The most distinctive residue at this site is its lone tryptophan, carried on a helix of the target, a DUF4440 domain-containing protein from Nocardia.

Target sequence: MFSHDDSAVRAFILRYDANMKAGDFAALPSYFDDQLLVVTPNTARCVGRAEFLAAAEKRAGAMAWAVPRTEFAEQTVTDFGGQYWMVAARWTLSLSRSGETLDLRSDLLVRRADDGLRICAYLTRQDIGEYERATAAP

Starting nanobody: EVQLVESGGGVVQPGRSLRLSCAASGFNIKKYASHWVRQAPGKGLEWIGNIMPSGHQFYNPSLKSLVTISRDDSTNTLYLQMNSLRAEDTAIYYCARGQFFRFEFEYWGKGTLVTVSS

The two are predicted to dock like this:
């Protein structure tokens, strides 16, 4: 049985995904700390929220041709004592060119803030640049 | 309630230009990604391009030199400029809100027909 807070964390991530799917980029800043740690296979950087989201918006727009469908597939929440949670999340990406599906796997560190939940770290198992290159026209 | 209404379609001669409009109501068009798609007779949907809240635009590579998407935030209206029209551009043209790809848009209009013929 999940605790009260685990259910809130799951709902928070589902709302984040729903806003992403709707293209509601104006709603996204409320999901993040002012700065967050962004980790890829090759880098780790502390990034301002505005910079992070501007890059994400541009990437999402550019990928629309190559990736016609993104579906949230699953999440696993690990509670670190009611103040921090690690959310292991998986989306499937459908490629228009090949018809293939690919996984995008990320781990999101969520923390309790005074006014709600915030994502404070975003760790991806795939280099976002690799997906951009893999989805680009030949 | 969210609505998108396309207009500006009609019969046009090859080589001419045409601008389509999409009037949005029930939401602020600047806050969402907006898309143009089309469907030629007997064909599937073809994504034309988008405009993001930031104003960045992205296009189907095969149409990139022929089309331009723009948005007027003060009138809550999306536009598609099409140039050097050819018979193969005959299609129903749709505007849509919010998602990255064809077939899964939550909101889109009834479409406007463009016929390119002599």
């Amino acid at each position: 049985m999940f605790s009260h807070d685990d259910s809130a964390v799951r709902a928070f991530i589902l709302r984040y995904d729903a806003n992403m799917k709707a293209g509601d980029f104006a709603a996204l800043p409320s999901y993040f700390d002012d700065q967050l740690l962004v980790v890829t296979p090759n880098t780790a950087r502390c990034v301002g929220r505005a910079e992070f989201l501007a890059a994400a918006e541009k990437r999402a727009g550019a990928m629309a041709w190559a990736v016609p469908r993104t579906e949230f597939a699953e999440q696993t929440v690990t509670d670190f004592g009611g103040q921090y949670w690690m959310v292991a999340a998986r989306w499937t990406l459908s490629l228009s060119r090949s018809g293939e599906t690919l996984d995008l796997r990320s781990d999101l560190l969520v923390r309790r803030a005074d006014d709600g939940l915030r994502i404070c770290a975003y760790l991806t198992r795939q280099d976002i640049g690799e997906y951009e290159r893999a989805t680009a026209a030949p | 309630e969210v609505q998108l209404v396309e207009s500006g379609g009609g019969v046009v001669q090859p080589g001419r230009s045409l601008r389509l409009s999409c009037a949005a109501s029930g939401f602020n068009i600047k806050k969402y990604a907006s898309h143009w798609v089309r469907q030629a007779p007997g064909k599937g949907l073809e994504w034309i391009g988008n405009i993001m809240p930031s104003g960045h635009q992205f296009y189907n590579p095969s149409l990139k030199s022929l089309v331009t998407i723009s948005r007027d935030d003060s009138t809550n209206t999306l536009y598609l400029q099409m140039n050097s029209l050819r018979a193969e551009d005959t299609a129903i043209y749709y505007c849509a809100r919010g998602q990255f790809f064809r077939f899964e848009f939550e909101y889109w209009g009834k479409g406007t027909l463009v016929t390119v013929s002599s």

Numbering is sequential along each chain rather than by an antibody scheme. All structures and outcomes here are computed, and none is confirmed by experiment. Each round makes a substitution in the parent, the best binder so far.

## Round 1: Tyr32→Arg

Consider Tyr32→Arg in CDR1, where the ring rests on target Asp24. Predicted affinity is essentially level with the parent's, and the parent stays. Arginine keeps that contact and hydrogen-bonds to the backbone of target Ala22, to no evident profit.

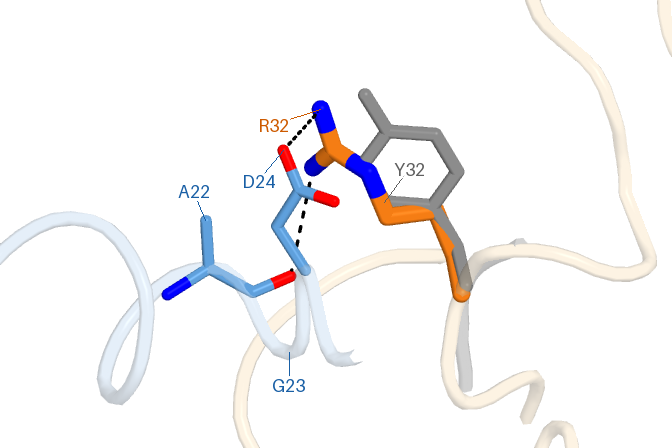
Tyr32→Arg, with the old side chain gray, the new one orange, and target Ala22, Gly23 and Asp24 blue. The close-ups each come from a single predicted structure, whose polar contacts are dashed; the text goes by what most predictions agree on, which may be fewer bonds.

## Round 2: Phe58→Leu

Phe58 in CDR2 lies across target Lys58, Gly61 and Ala62. With Phe58→Leu, the binder is expected to fall far behind the parent. No reliable pose emerges, so I can only suggest that a flat ring covers this helix face better than a branched chain.

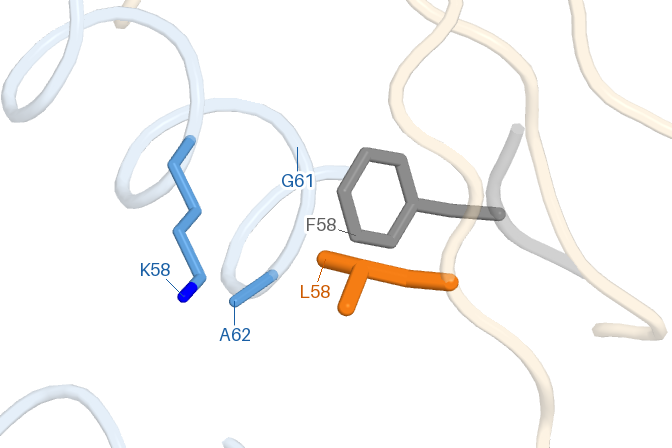
Phe58→Leu beside target Lys58, Gly61 and Ala62.

## Round 3: Tyr32→Phe

For Tyr32→Phe, which removes the hydroxyl from the ring against target Asp24, modelled binding persists about unchanged. The contact survives, so the ring seems sufficient in this parent. Tyrosine stays.

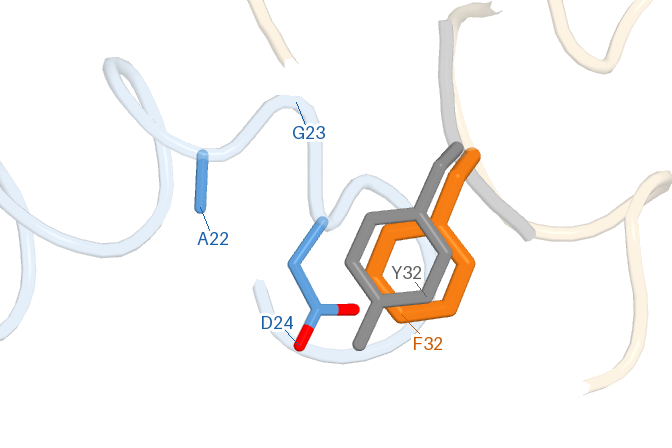
Tyr32→Phe beside target Ala22, Gly23 and Asp24.

## Round 4: Gln99→Ala

Gln99→Ala, trimming a CDR3 residue that leans on target Lys21, is predicted to benefit binding and is carried forward. Alanine keeps the contact, while binder Pro61, Arg102 and Phe103 gain target Ala137, Lys21 and Ala64, respectively. Some packing is lost elsewhere, but the smaller residue may let the loop settle.

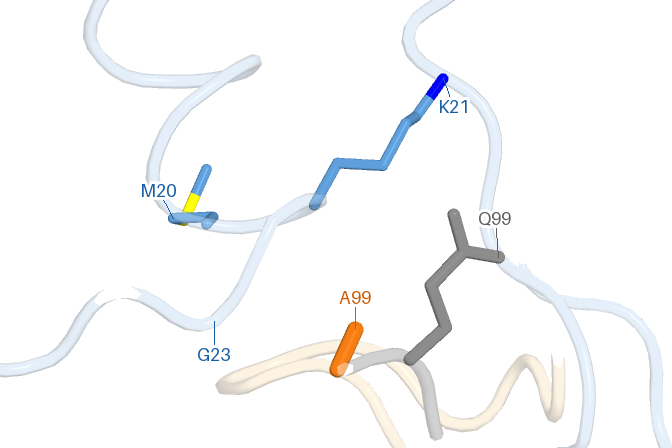
Gln99→Ala beside target Met20, Lys21 and Gly23.

## Round 5: Asn50→Gln

Consider Asn50→Gln, lengthening a CDR2 amide that hydrogen-bonds to the backbone of target Gly61. Predicted affinity is lowered. The bond remains, but binder Phe103 leaves target Ala64; perhaps the extra methylene nudges the surfaces out of register.

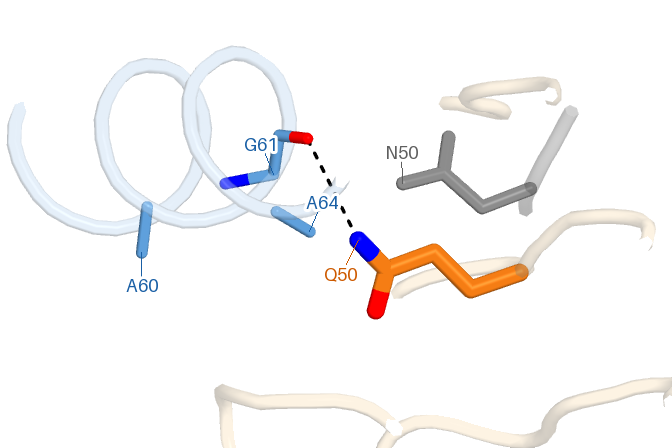
Asn50→Gln beside target Ala60, Gly61 and Ala64.

## Round 6: Phe100→His

Phe100 in CDR3 sits against target Phe25, Leu28 and Glu57. With Phe100→His, the binder is expected to underperform the parent. Histidine meets target Met20 and Ala60 instead, and is probably too polar for this largely hydrophobic patch.

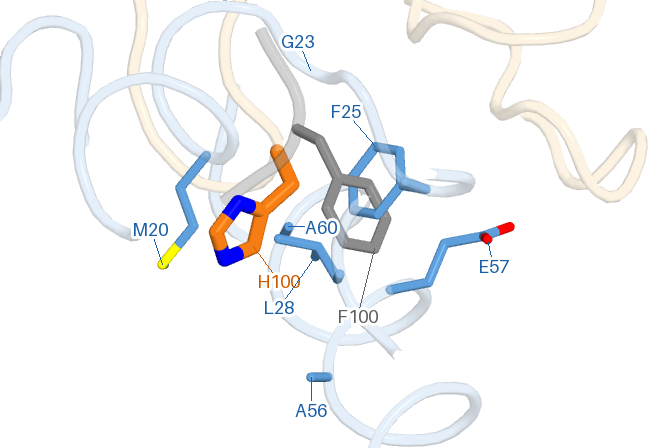
Phe100→His among target Met20, Phe25, Leu28, Glu57 and Ala60.

## Round 7: Lys31→Asn

Lys31 in CDR1 only grazes target Gly23 and Phe25. For Lys31→Asn, modelled binding improves, making this the parent. Asparagine contacts target Ala26 and forms a main-chain hydrogen bond with the backbone of target Phe25, while binder Tyr32 and Pro53 regain target Asp24 and Glu57. The compact amide may seat CDR1 more closely.

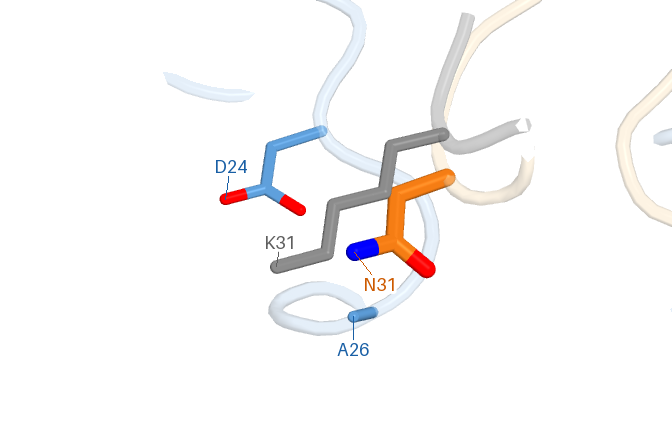
Lys31→Asn beside target Asp24 and Ala26.

## Round 8: Pro53→Thr

Pro53→Thr, where CDR2 meets target Phe25 and Glu57, is predicted to harm binding. Threonine keeps both contacts and adds hydrogen bonds to the glutamate, yet binder Asn31 loses its backbone bond. Proline's rigidity may be worth more than the added polar contacts.

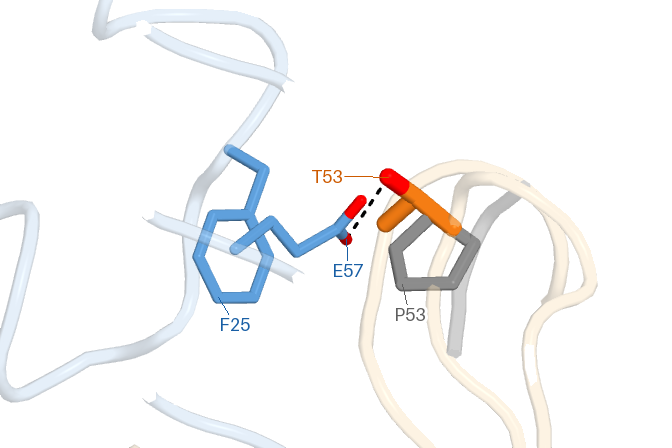
Pro53→Thr beside target Phe25 and Glu57.

## Round 9: Phe101→Pro

Consider Phe101→Pro, replacing a CDR3 ring that touches target Met20 and Ala60. Predicted affinity hardly moves, and the parent stays. Proline lies against target Pro68 and Arg69, and the loop's backbone bonding shifts from target Met20 to Lys21. Those gains may offset the losses, which include binder Asn31's backbone bond.

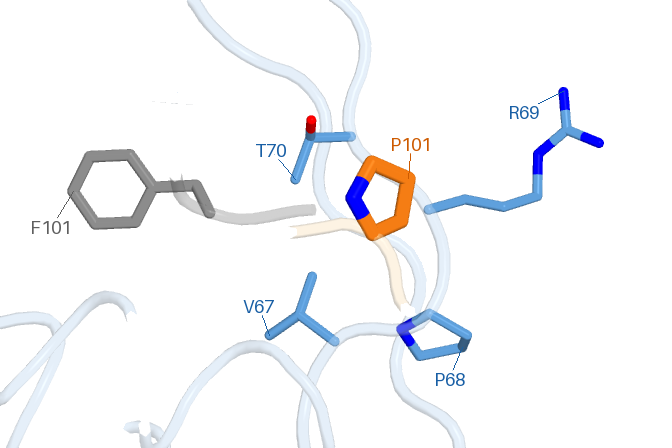
Phe101→Pro, with the old binder laid onto the new pose, beside target Val67, Pro68, Arg69 and Thr70.

## Round 10: Tyr32→Phe

Binder Tyr32 now touches target Gly23 as well as Asp24. With Tyr32→Phe, the binder is expected to trail this parent. Both contacts persist, though binder Arg102 loses target Arg69. The local packing offers no explanation, but a once-neutral substitution evidently depends on its background.

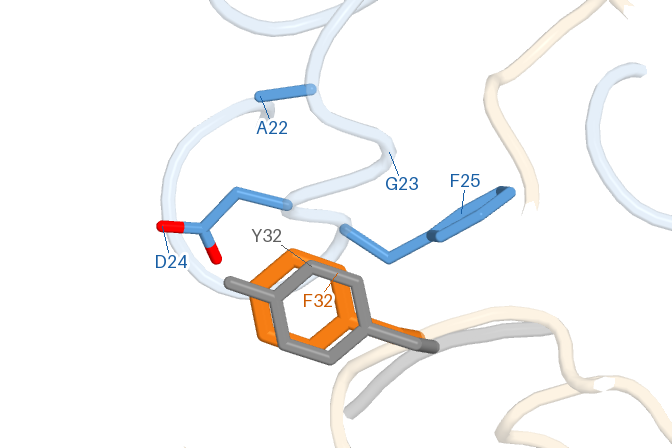
Tyr32→Phe beside target Ala22, Gly23, Asp24 and Phe25.

## Round 11: Asn31→Ala

For Asn31→Ala, at the residue engaging target Phe25 and Ala26, modelled binding deteriorates. Alanine merely brushes the target, and the backbone bond disappears. Asparagine therefore seems to offer more than the absence of lysine, perhaps by shaping the main chain.

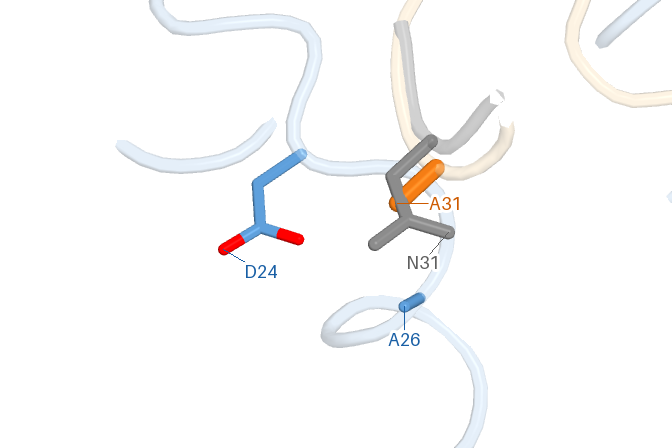
Asn31→Ala beside target Asp24 and Ala26.

## Round 12: Arg102→Ser

Arg102 in CDR3 contacts target Lys21, Pro68 and Arg69 and hydrogen-bonds to the backbone of target Thr70. Arg102→Ser is predicted to help binding and is carried forward. Serine only skims target Pro68 and Arg69, so the gain plausibly comes from removing a positive charge between basic target residues.

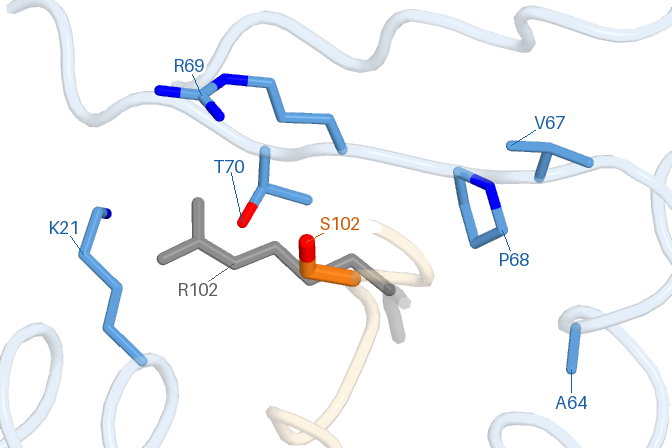
Arg102→Ser beside target Lys21, Pro68, Arg69 and Thr70.

## Round 13: Ala99→Trp

Consider Ala99→Trp, enlarging the residue against target Lys21. Predicted affinity falls. The indole enters the patch around target Met20, Phe25 and Leu28, and binder Phe100 loses its hold on the first two. The rings probably compete for the same space.

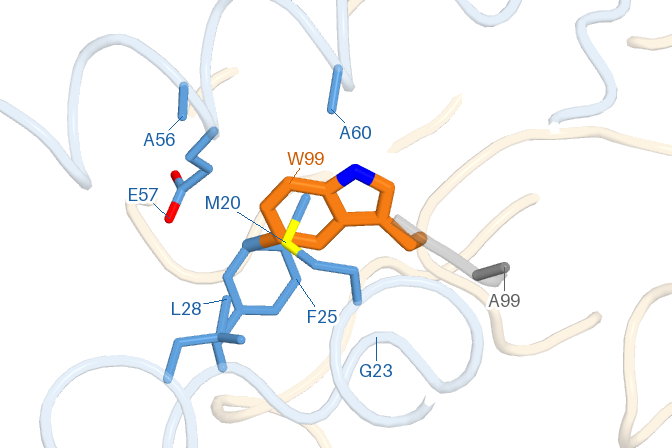
Ala99→Trp among target Met20, Phe25, Leu28, Ala56 and Ala60.

## Round 14: Phe100→Gly

Binder Phe100 now nestles among target Met20, Phe25, Leu28, Ala56 and Ala60, with a backbone bond to the methionine. With Phe100→Gly, the binder is expected to do far worse than the parent. Glycine makes only a backbone bond to target Lys21, presumably leaving the hydrophobic patch unfilled.

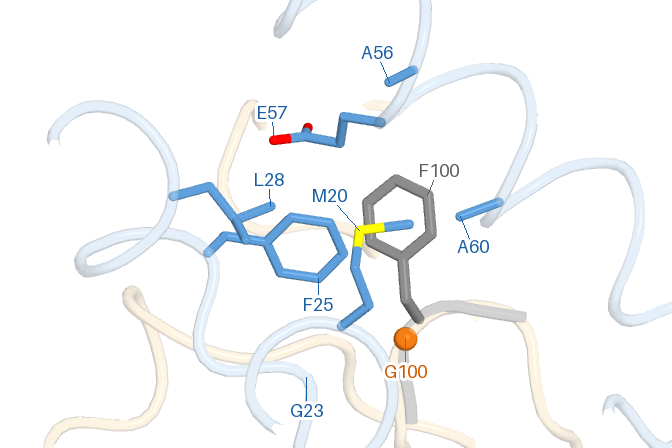
Phe100→Gly among target Met20, Phe25, Leu28, Ala56 and Ala60.

## Round 15: Ser102→Trp

Binder Ser102 scarcely reaches target Pro68 and Arg69. For Ser102→Trp, modelled binding is about unchanged, and serine stays. Tryptophan rests on target Lys21. Since bulk is tolerated, charge looks the likelier cause of arginine's disadvantage.

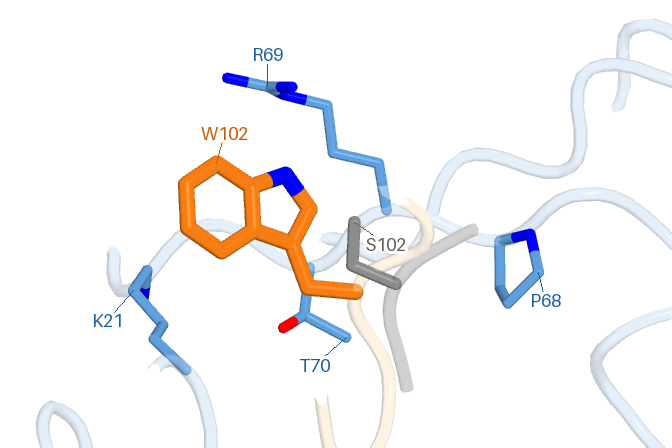
Ser102→Trp beside target Lys21, Pro68, Arg69 and Thr70.

## Round 16: His35→Phe

His35→Phe, at a CDR1 residue just within reach of target Ala64, is predicted to weaken binding. The new ring presses on that alanine, but framework Trp47 loses it, and binder Asn60 and Pro61 leave target Trp65. New CDR3 contacts apparently fail to compensate.

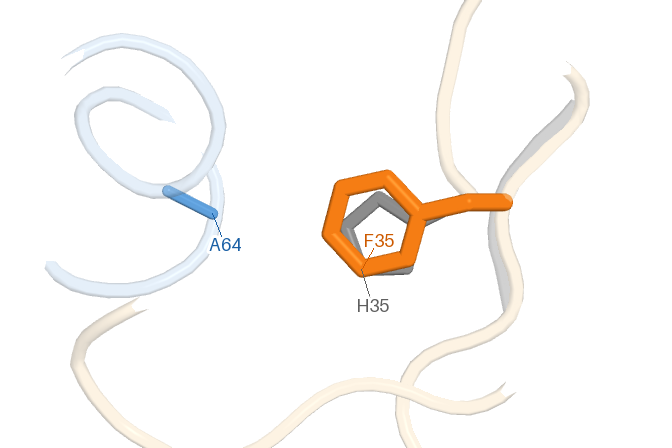
His35→Phe beside target Ala64.

## Round 17: Phe101→Tyr

Consider Phe101→Tyr, adding a hydroxyl to the ring against target Met20, Ala60 and Thr70. Predicted affinity is much the same, and the parent stays. Tyrosine keeps those contacts and reaches target Met63, suggesting room for the hydroxyl but little use for it.

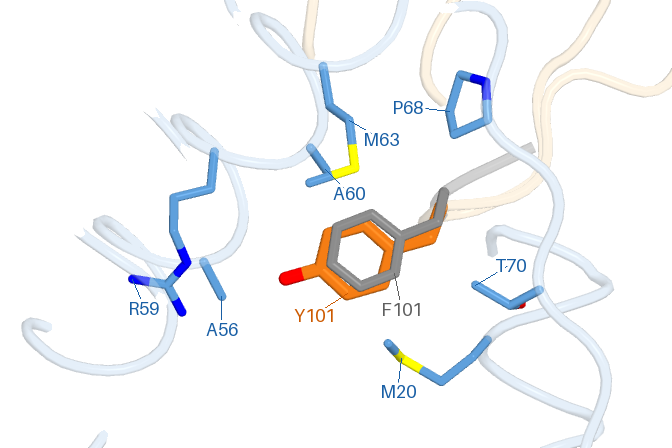
Phe101→Tyr among target Met20, Ala60, Met63 and Thr70.

## Round 18: Pro53→Ile

Binder Pro53 still abuts target Phe25 and Glu57. With Pro53→Ile, the binder is expected to lag far behind the parent. Isoleucine touches the phenylalanine, and its backbone hydrogen-bonds to the glutamate. These contacts don't explain so large a loss; as with threonine, I suspect a β-branched residue cannot preserve the turn.

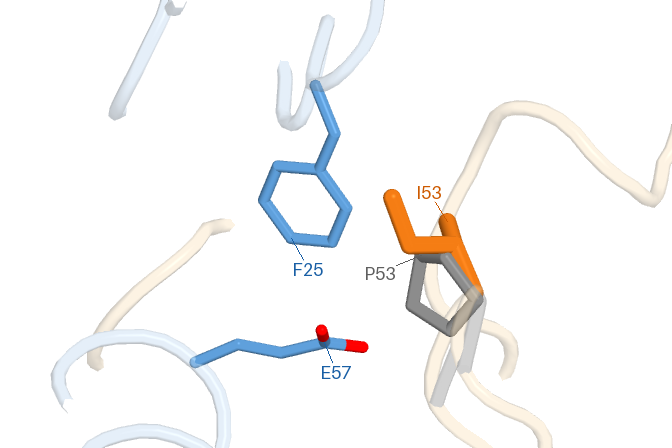
Pro53→Ile beside target Phe25 and Glu57.

## What the target wants

The best design is Lys31→Asn/Gln99→Ala/Arg102→Ser, predicted to bind far better than the starting nanobody, with a confidently modelled interface.

Final sequence: EVQLVESGGGVVQPGRSLRLSCAASGFNIKNYASHWVRQAPGKGLEWIGNIMPSGHQFYNPSLKSLVTISRDDSTNTLYLQMNSLRAEDTAIYYCARGAFFSFEFEYWGKGTLVTVSS

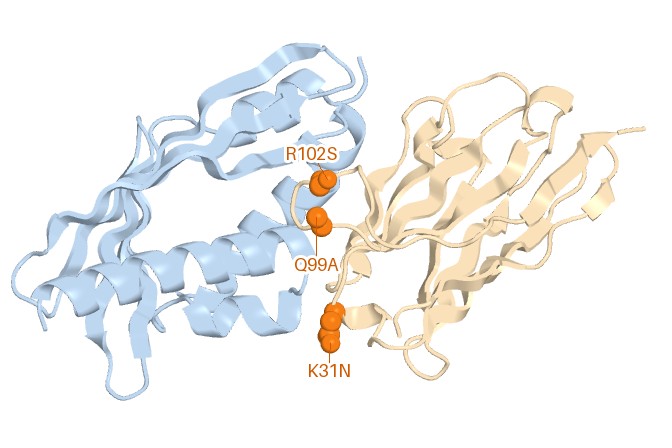
The final complex, target pale blue and binder pale orange, with the side chains of Lys31→Asn/Gln99→Ala/Arg102→Ser as orange spheres.

The predictions favor nonpolar aromatic anchors: binder Phe100 in the patch around target Met20, Phe25 and Leu28, and binder Phe58 across the helix at target Gly61. Elsewhere in the binder they prefer proline at 53, asparagine at 31 and 50, a small residue at 99 and an uncharged one at 102, with tyrosine at 32 in the improved background. Position 101 is permissive, accepting proline or tyrosine.

The model also retains hydrogen bonds from binder Ser54 to target Glu57, a salt bridge from binder Glu104 to target Arg69, and framework packing around target Trp65, though no round tests these directly.

The predictions argue against shrinking the anchors, crowding binder positions 35, 50 or 99, and placing positive charge between target Lys21 and Arg69. Extra contacts alone are a poor guide here, particularly when they displace ones already in place.